# Tuning a minibinder against a Corynebacterium Asp23 family protein

The target is an Asp23 family protein from Corynebacterium, or possibly one domain of it.

Target sequence: MAAFSVTQDAAEAIRDVALSVDGVAGVSGGRMGQAFLRVSGAMIEGIQLIDDTVPHLALHLTYDLSSRRQIPAIVTDVRSAVLALPAFAELALGSNADSDSGAGSDSGSSAGSEPRIDVVFDDAA

Starting minibinder sequence: SRRVRFRATLDGETIEVEAPEVLPDVYEVEFVMSDGTPERAYAWADGESYDLAELAHNRPVTAERLD

Predicted complex (target, then binder):
Amino acid sequence: MAAFSVTQDAAEAIRDVALSVDGVAGVSGGRMGQAFLRVSGAMIEGIQLIDDTVPHLALHLTYDLSSRRQIPAIVTDVRSAVLALPAFAELALGSNADSDSGAGSDSGSSAGSEPRIDVVFDDAA
Amino acid sequence: SRRVRFRATLDGETIEVEAPEVLPDVYEVEFVMSDGTPERAYAWADGESYDLAELAHNRPVTAERLD
């Protein structure tokens, strides 16, 4: 598989649903500045493409100190919200749907290529 | 700023640390693990004890205020 890419709409949907979860104060660029995703015409903060051959993303967030929620509970809520997005499920098909014909790689949705999302809190506000 | 001493237990490892208040009744607890890795958590009161929210490992830990 040569490449995997995320559309701007999918990236924004993922970011926005994560921001809607109680306990999330914002996105984060990552402790090493690694959580930026270049999409067509934009740069989306908070998303790190882990491996450009599979739909595996890390979402870097800023913890809301005033929420006083346990981080594992927030992580569970964020993961559930992202996994429920049609735009996220379509990441496994993104190279077929959003890439040039025949140019992208496709790992098939049912063959162990389900999209993955890791959630990392590496700052607090 | 107000500072409070904690005894925190993280994955079976116990540390004592003085933590500054960063919001009303919320304390920033910095850990240095036995392998030298710096970590950060935030503590707040939960009834008569303290909860911790550890950033690096995304797991609950426990704390006891010492003073």

Nothing here has been measured in a lab: every structure and every effect on binding is a model's prediction.

## Round 1: R59D

Introduced into the starting binder, R59D is predicted to be neutral for binding. The loop arginine has no stable partner on the target, and the aspartate only grazes target P72. Reversing a charge this peripheral seems to matter little, and the starting design remains the incumbent.

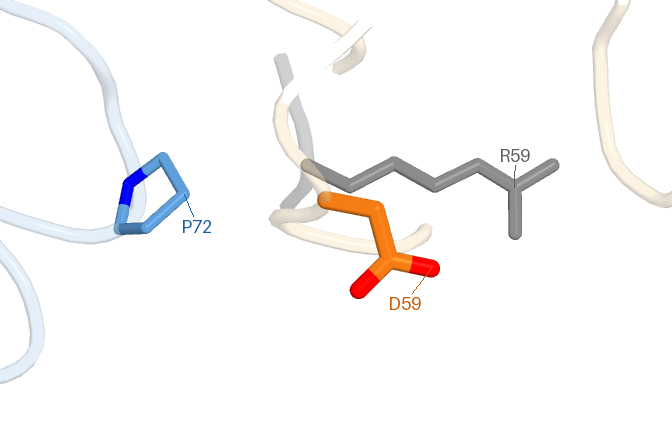
R59D beside target P72, with the old side chain in gray, the new one in orange and the target in blue. In every panel, a dashed line is a polar contact in that particular model; the text counts only contacts that most of the models share.

## Round 2: L23Y and A53V

The L23Y and A53V variant roughly keeps the incumbent's modelled strength. In a binder loop, Y23 retains leucine's contact with target L65 and also reaches S66. On binder strand 5, V53 stays against target I71 but trades Y63 for Q70. The larger side chains rearrange the packing with no clear net benefit, and neither is kept.

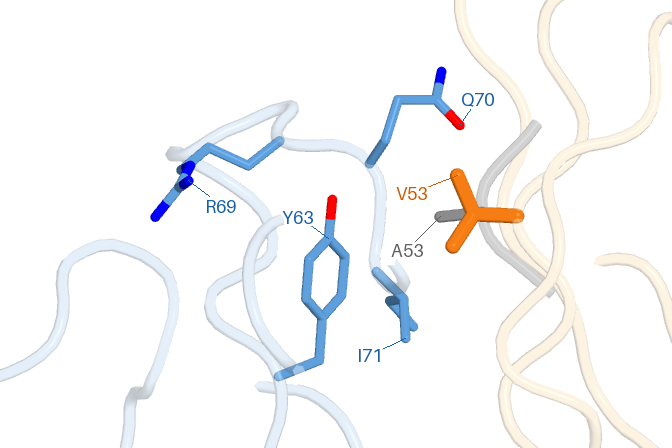
A53V with target Y63, R69, Q70 and I71.

## Round 3: A56G

For A56G, the computed verdict on binding is steady. The loop alanine makes no lasting contact, whereas glycine forms a backbone-to-backbone hydrogen bond with target F121. Binder L23 also picks up target S66, and binder D51 meets target Q70. Glycine's extra flexibility may offset these gains, and the incumbent stands.

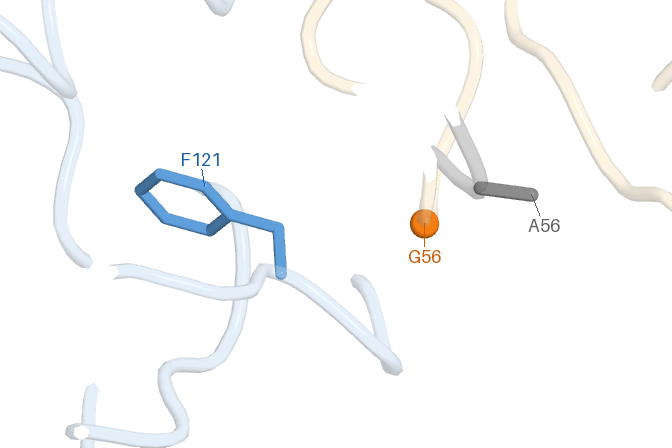
A56G beside target F121.

## Round 4: Y42F

With Y42F, the target is expected to be held about as tightly as before. Either ring, projecting from binder strand 4, rests against target L65 and A124. This suggests that the ring does the work and the hydroxyl adds little. Y42 stays.

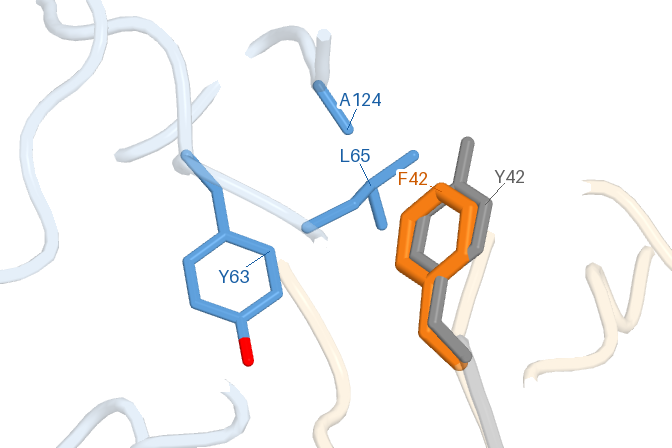
Y42F with target Y63, L65 and A124.

## Round 5: A56E

A56E comes out as a neutral change for predicted binding. Where alanine has no stable contact, glutamate forms a salt bridge with target R31, lies against D122 and makes the backbone hydrogen bond to F121. Binder W44 also gains target Q70. The cost of stripping water from charged groups may cancel the benefit, and the substitution is dropped.

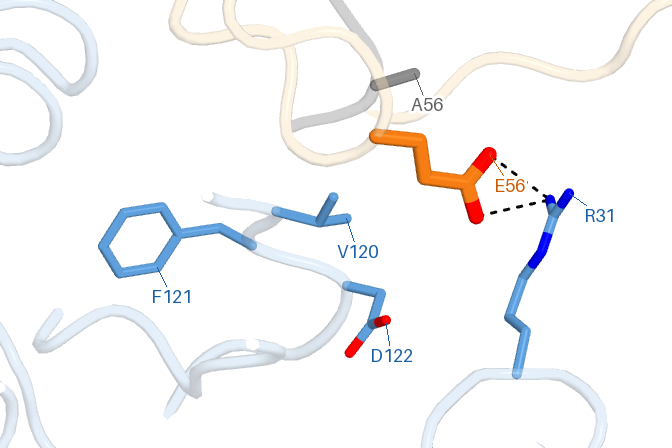
A56E with target R31, V120, F121 and D122.

## Round 6: W44D

The W44D variant loses modelled strength against the incumbent. On binder strand 4, tryptophan leans against target R68; with aspartate there, the binder can no longer be placed reliably. A negative charge might look like a good match for arginine, but this site seems to prefer a broad aromatic surface. W44 is retained.

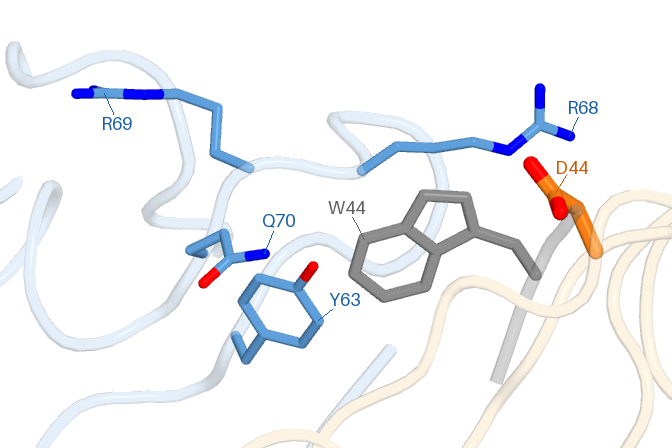
W44D with target Y63, R68, R69 and Q70.

## Round 7: D51N and R59D

The computed verdict on D51N with R59D is improved binding. On binder strand 5, D51 only brushes target Q70, while N51 hydrogen bonds to it. Binder D59 again just skims target P72. Elsewhere, binder L23, Y42 and W44 gain contacts with target S66, Y63 and Q70, respectively.

Since R59D alone is neutral, D51N is the likelier cause, perhaps because an amide can donate hydrogen bonds as well as accept them. Both substitutions enter the new incumbent.

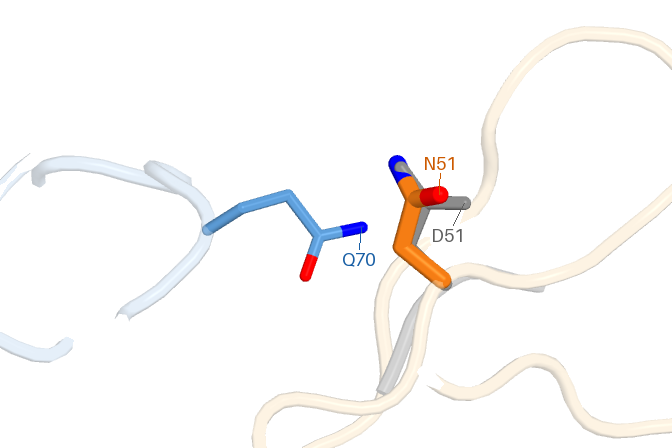
D51N beside target Q70.

## Round 8: E39Q and N51Y

Should E39Q and N51Y be adopted, the target is predicted to be held more weakly. On binder strand 4, Q39 gives up glutamate's salt bridge to target R31. Binder Y51 lies against target Q70 instead of hydrogen bonding to it, and bonds to the backbone of I71.

Binder W44 gains a hydrogen bond to the backbone of target R68, but binder Y42 and A53 both lose target Y63. The bulky tyrosine may shift the interface, though the two substitutions cannot be separated here. Neither is kept.

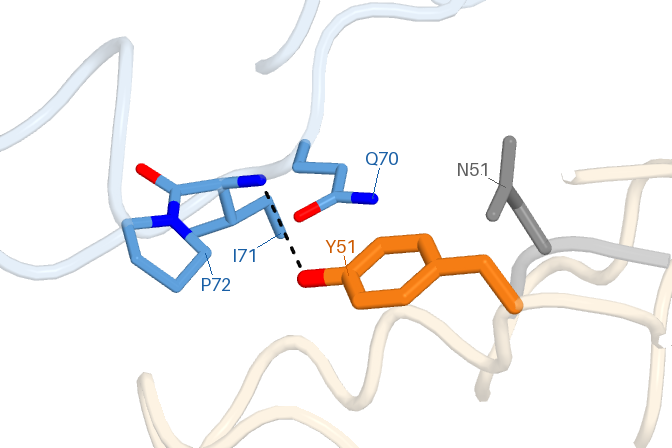
N51Y with target Q70, I71 and P72.

## Round 9: V26Y and N58M

Together, V26Y and N58M are a large setback for predicted binding. Both sit in binder loops, V26 in light contact with target L65 and R68, and N58 with target I71, P72, V75 and V119. The variant yields no trustworthy arrangement of the complex. Crowding by either larger side chain is plausible, and both are discarded.

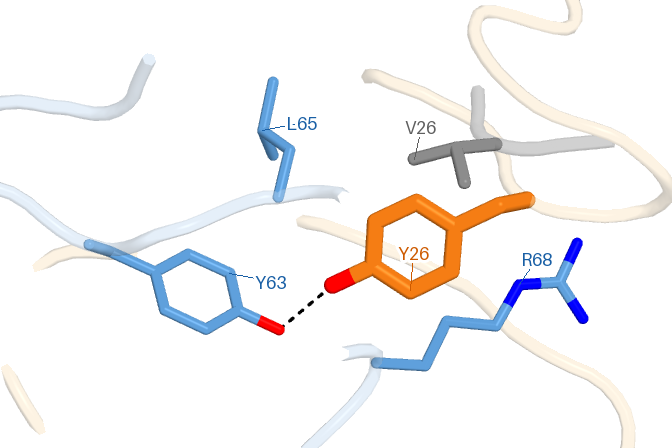
V26Y with target Y63, L65 and R68.

## Round 10: E30D

The modelled interaction of the E30D variant is weaker than the incumbent's. E30, on binder strand 3, has no persistent target contact, yet shortening it by one carbon leaves the binding mode uncertain. The contacts do not explain this, and E30 stays.

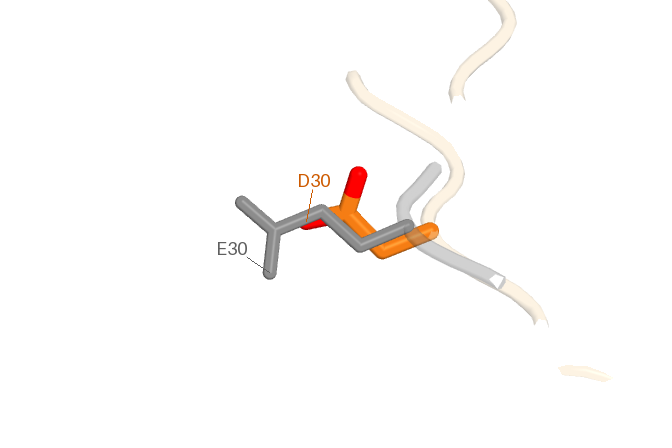
E30D, with no target residue near enough to draw.

## Round 11: E54V

For E54V, the computed verdict is greatly improved binding. At this position on binder strand 5, glutamate and valine alike only graze target I71. Elsewhere, binder V61 gains a backbone hydrogen bond to target Q70, while binder E39 loses its salt bridge to target R31.

These changes hardly account for so large a gain. Valine favors β-strands, so it may steady the stretch carrying binder N51 and A53. The variant becomes the incumbent.

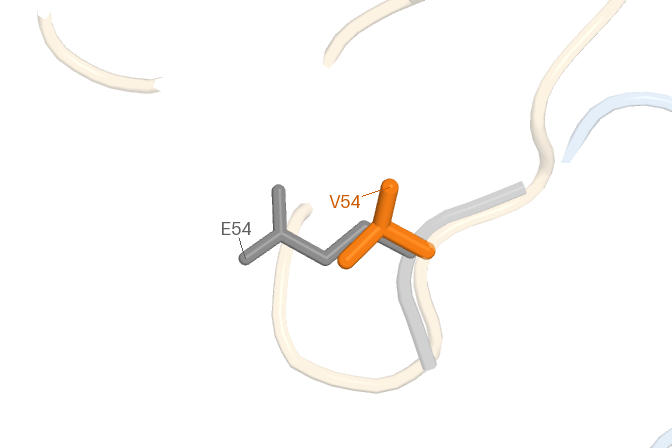
E54V, with no target residue near enough to draw.

## Round 12: V26I

With V26I, the target is expected to be held more tightly. The loop valine scarcely reaches target L65 and R68, whereas isoleucine settles against S66 and R68. One extra carbon seems to close a gap without the bulk of the tyrosine tried earlier. V26I is carried forward.

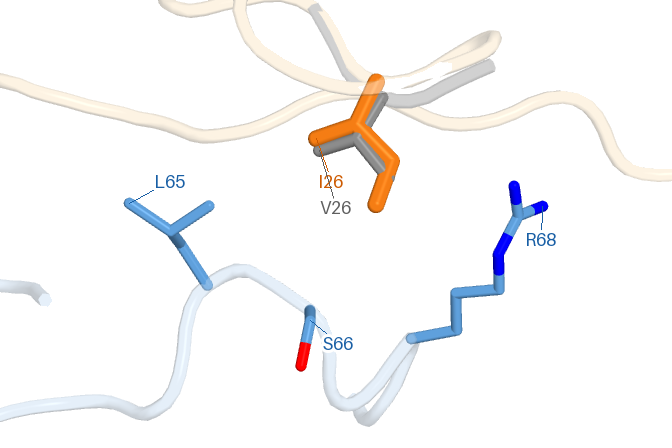
V26I with target L65, S66 and R68.

## Round 13: I26E and A53Q

Introduced together, I26E and A53Q set predicted binding far back. In the incumbent, I26 rests against target S66 and R68, and binder A53 against target Y63; the variant has no dependable docked position. Both substitutions put longer polar side chains at nonpolar binder positions that pack on the target, so either could be responsible. The incumbent is unchanged.

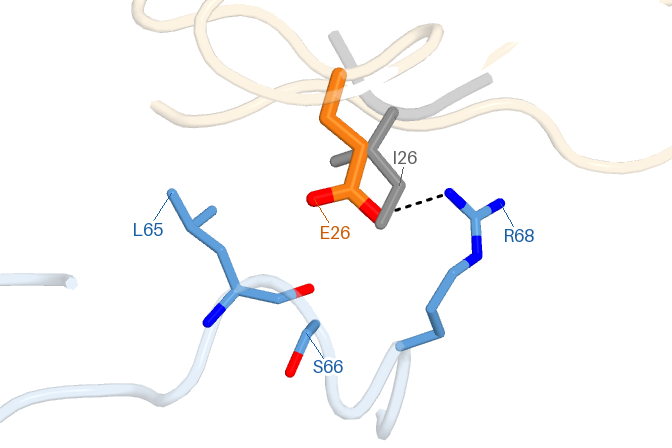
I26E with target L65, S66 and R68.

## Round 14: Y42L and N51L

The Y42L and N51L variant falls far below the incumbent in modelled strength. Binder Y42 spans target Y63, L65 and A124, and binder N51 sits against target Q70 and hydrogen bonds to it. With two leucines, the complex cannot be modelled with confidence. Losing the ring, the amide or both may be the cause, and neither substitution survives.

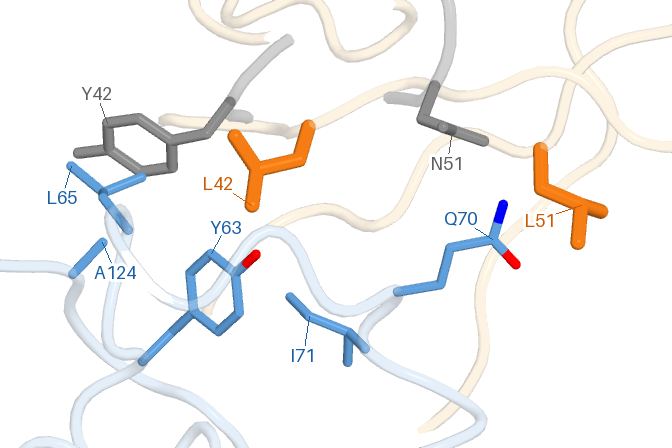
Y42L and N51L with target Y63, L65, Q70, I71 and A124.

## Round 15: P20A

The computed verdict on P20A is worsened binding. Neither residue, on binder strand 2, keeps a contact with the target, so the interface offers no explanation. Proline's rigidity might help position the nearby binder loop bearing L23 and I26. P20 stays.

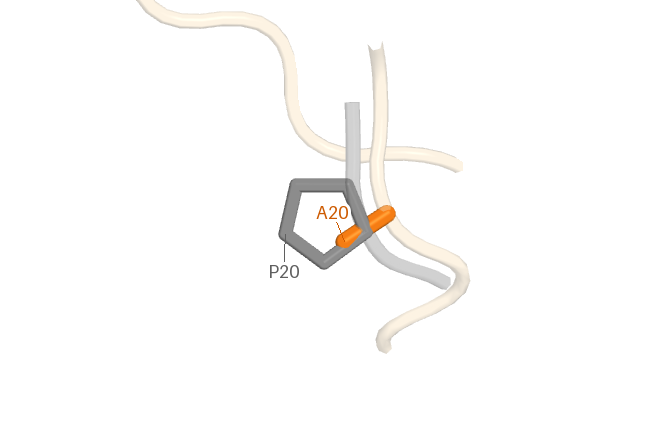
P20A, with no target residue near enough to draw.

## Round 16: E39R and P60A

Should E39R and P60A be adopted, the target is predicted to be held more tightly. Binder position 39 has no stable target partner before or after, and binder loop position 60 only brushes target Q70 and P72 either way.

The contacts shift elsewhere: binder L55 trades target Y63 for A124, and binder N58 leaves target V75 and hydrogen bonds to the backbone of V119. Removing proline may let that loop resettle, but neither substitution is tested alone. Both are kept.

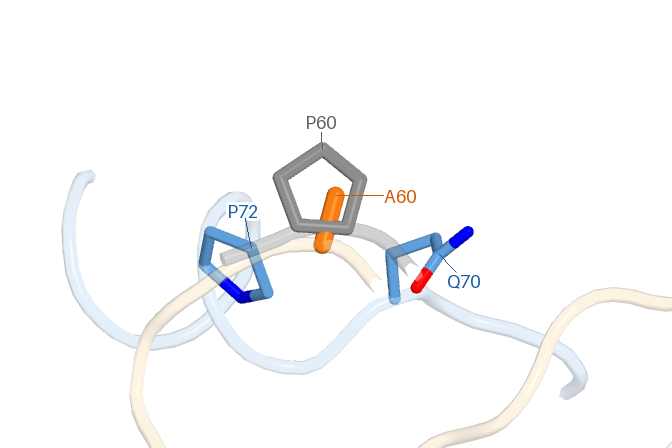
P60A with target Q70 and P72.

## The resulting design

The best design carries V26I, E39R, D51N, E54V, R59D and P60A. It is predicted to bind far better than the start, with a confidently modelled interface.

Final sequence: SRRVRFRATLDGETIEVEAPEVLPDIYEVEFVMSDGTPRRAYAWADGESYNLAVLAHNDAVTAERLD

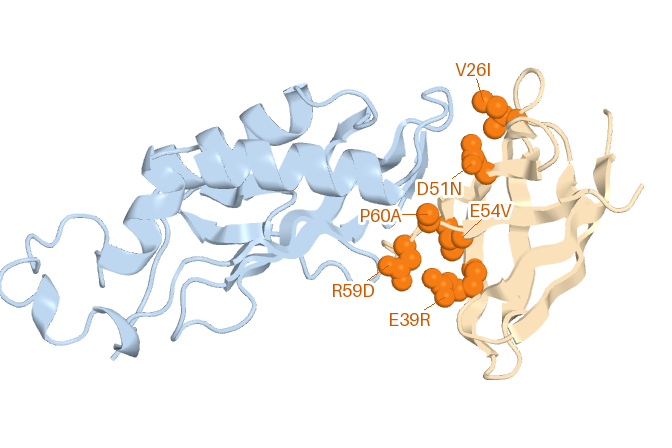
The whole final complex, with the target in pale blue, the binder in pale orange and side chains that differ from the start as orange spheres.

## What this target wants from a binder

The predictions favor largely nonpolar packing along the target stretch from Y63 to I71. On the binder, that means an aromatic ring at 42 for target Y63, L65 and A124, and tryptophan at 44 for target R68, R69 and Q70. Binder L23 and I26 cover target L65, S66 and R68, while a small side chain at binder position 53 fits against target Y63 and I71.

Polar contacts complete the modelled interface. Asparagine is favored at binder position 51, where it hydrogen bonds to target Q70, and binder R40 forms a salt bridge with target D123. Binder A56 and N58 hydrogen bond to the target backbone at F121 and V119, and binder L55 rests on target D123 and A124.

Binder positions with little contact matter too: the predictions favor valine at 54, proline at 20, glutamate at 30, and R39 paired with A60. They disfavor aspartate at 44. On the weaker evidence of paired substitutions, they also caution against tyrosine or glutamate at 26, leucine at 42, tyrosine or leucine at 51, glutamine at 39 or 53, and methionine at 58. A salt bridge to target R31 appears dispensable, since adding one brings no predicted gain and the best design has none.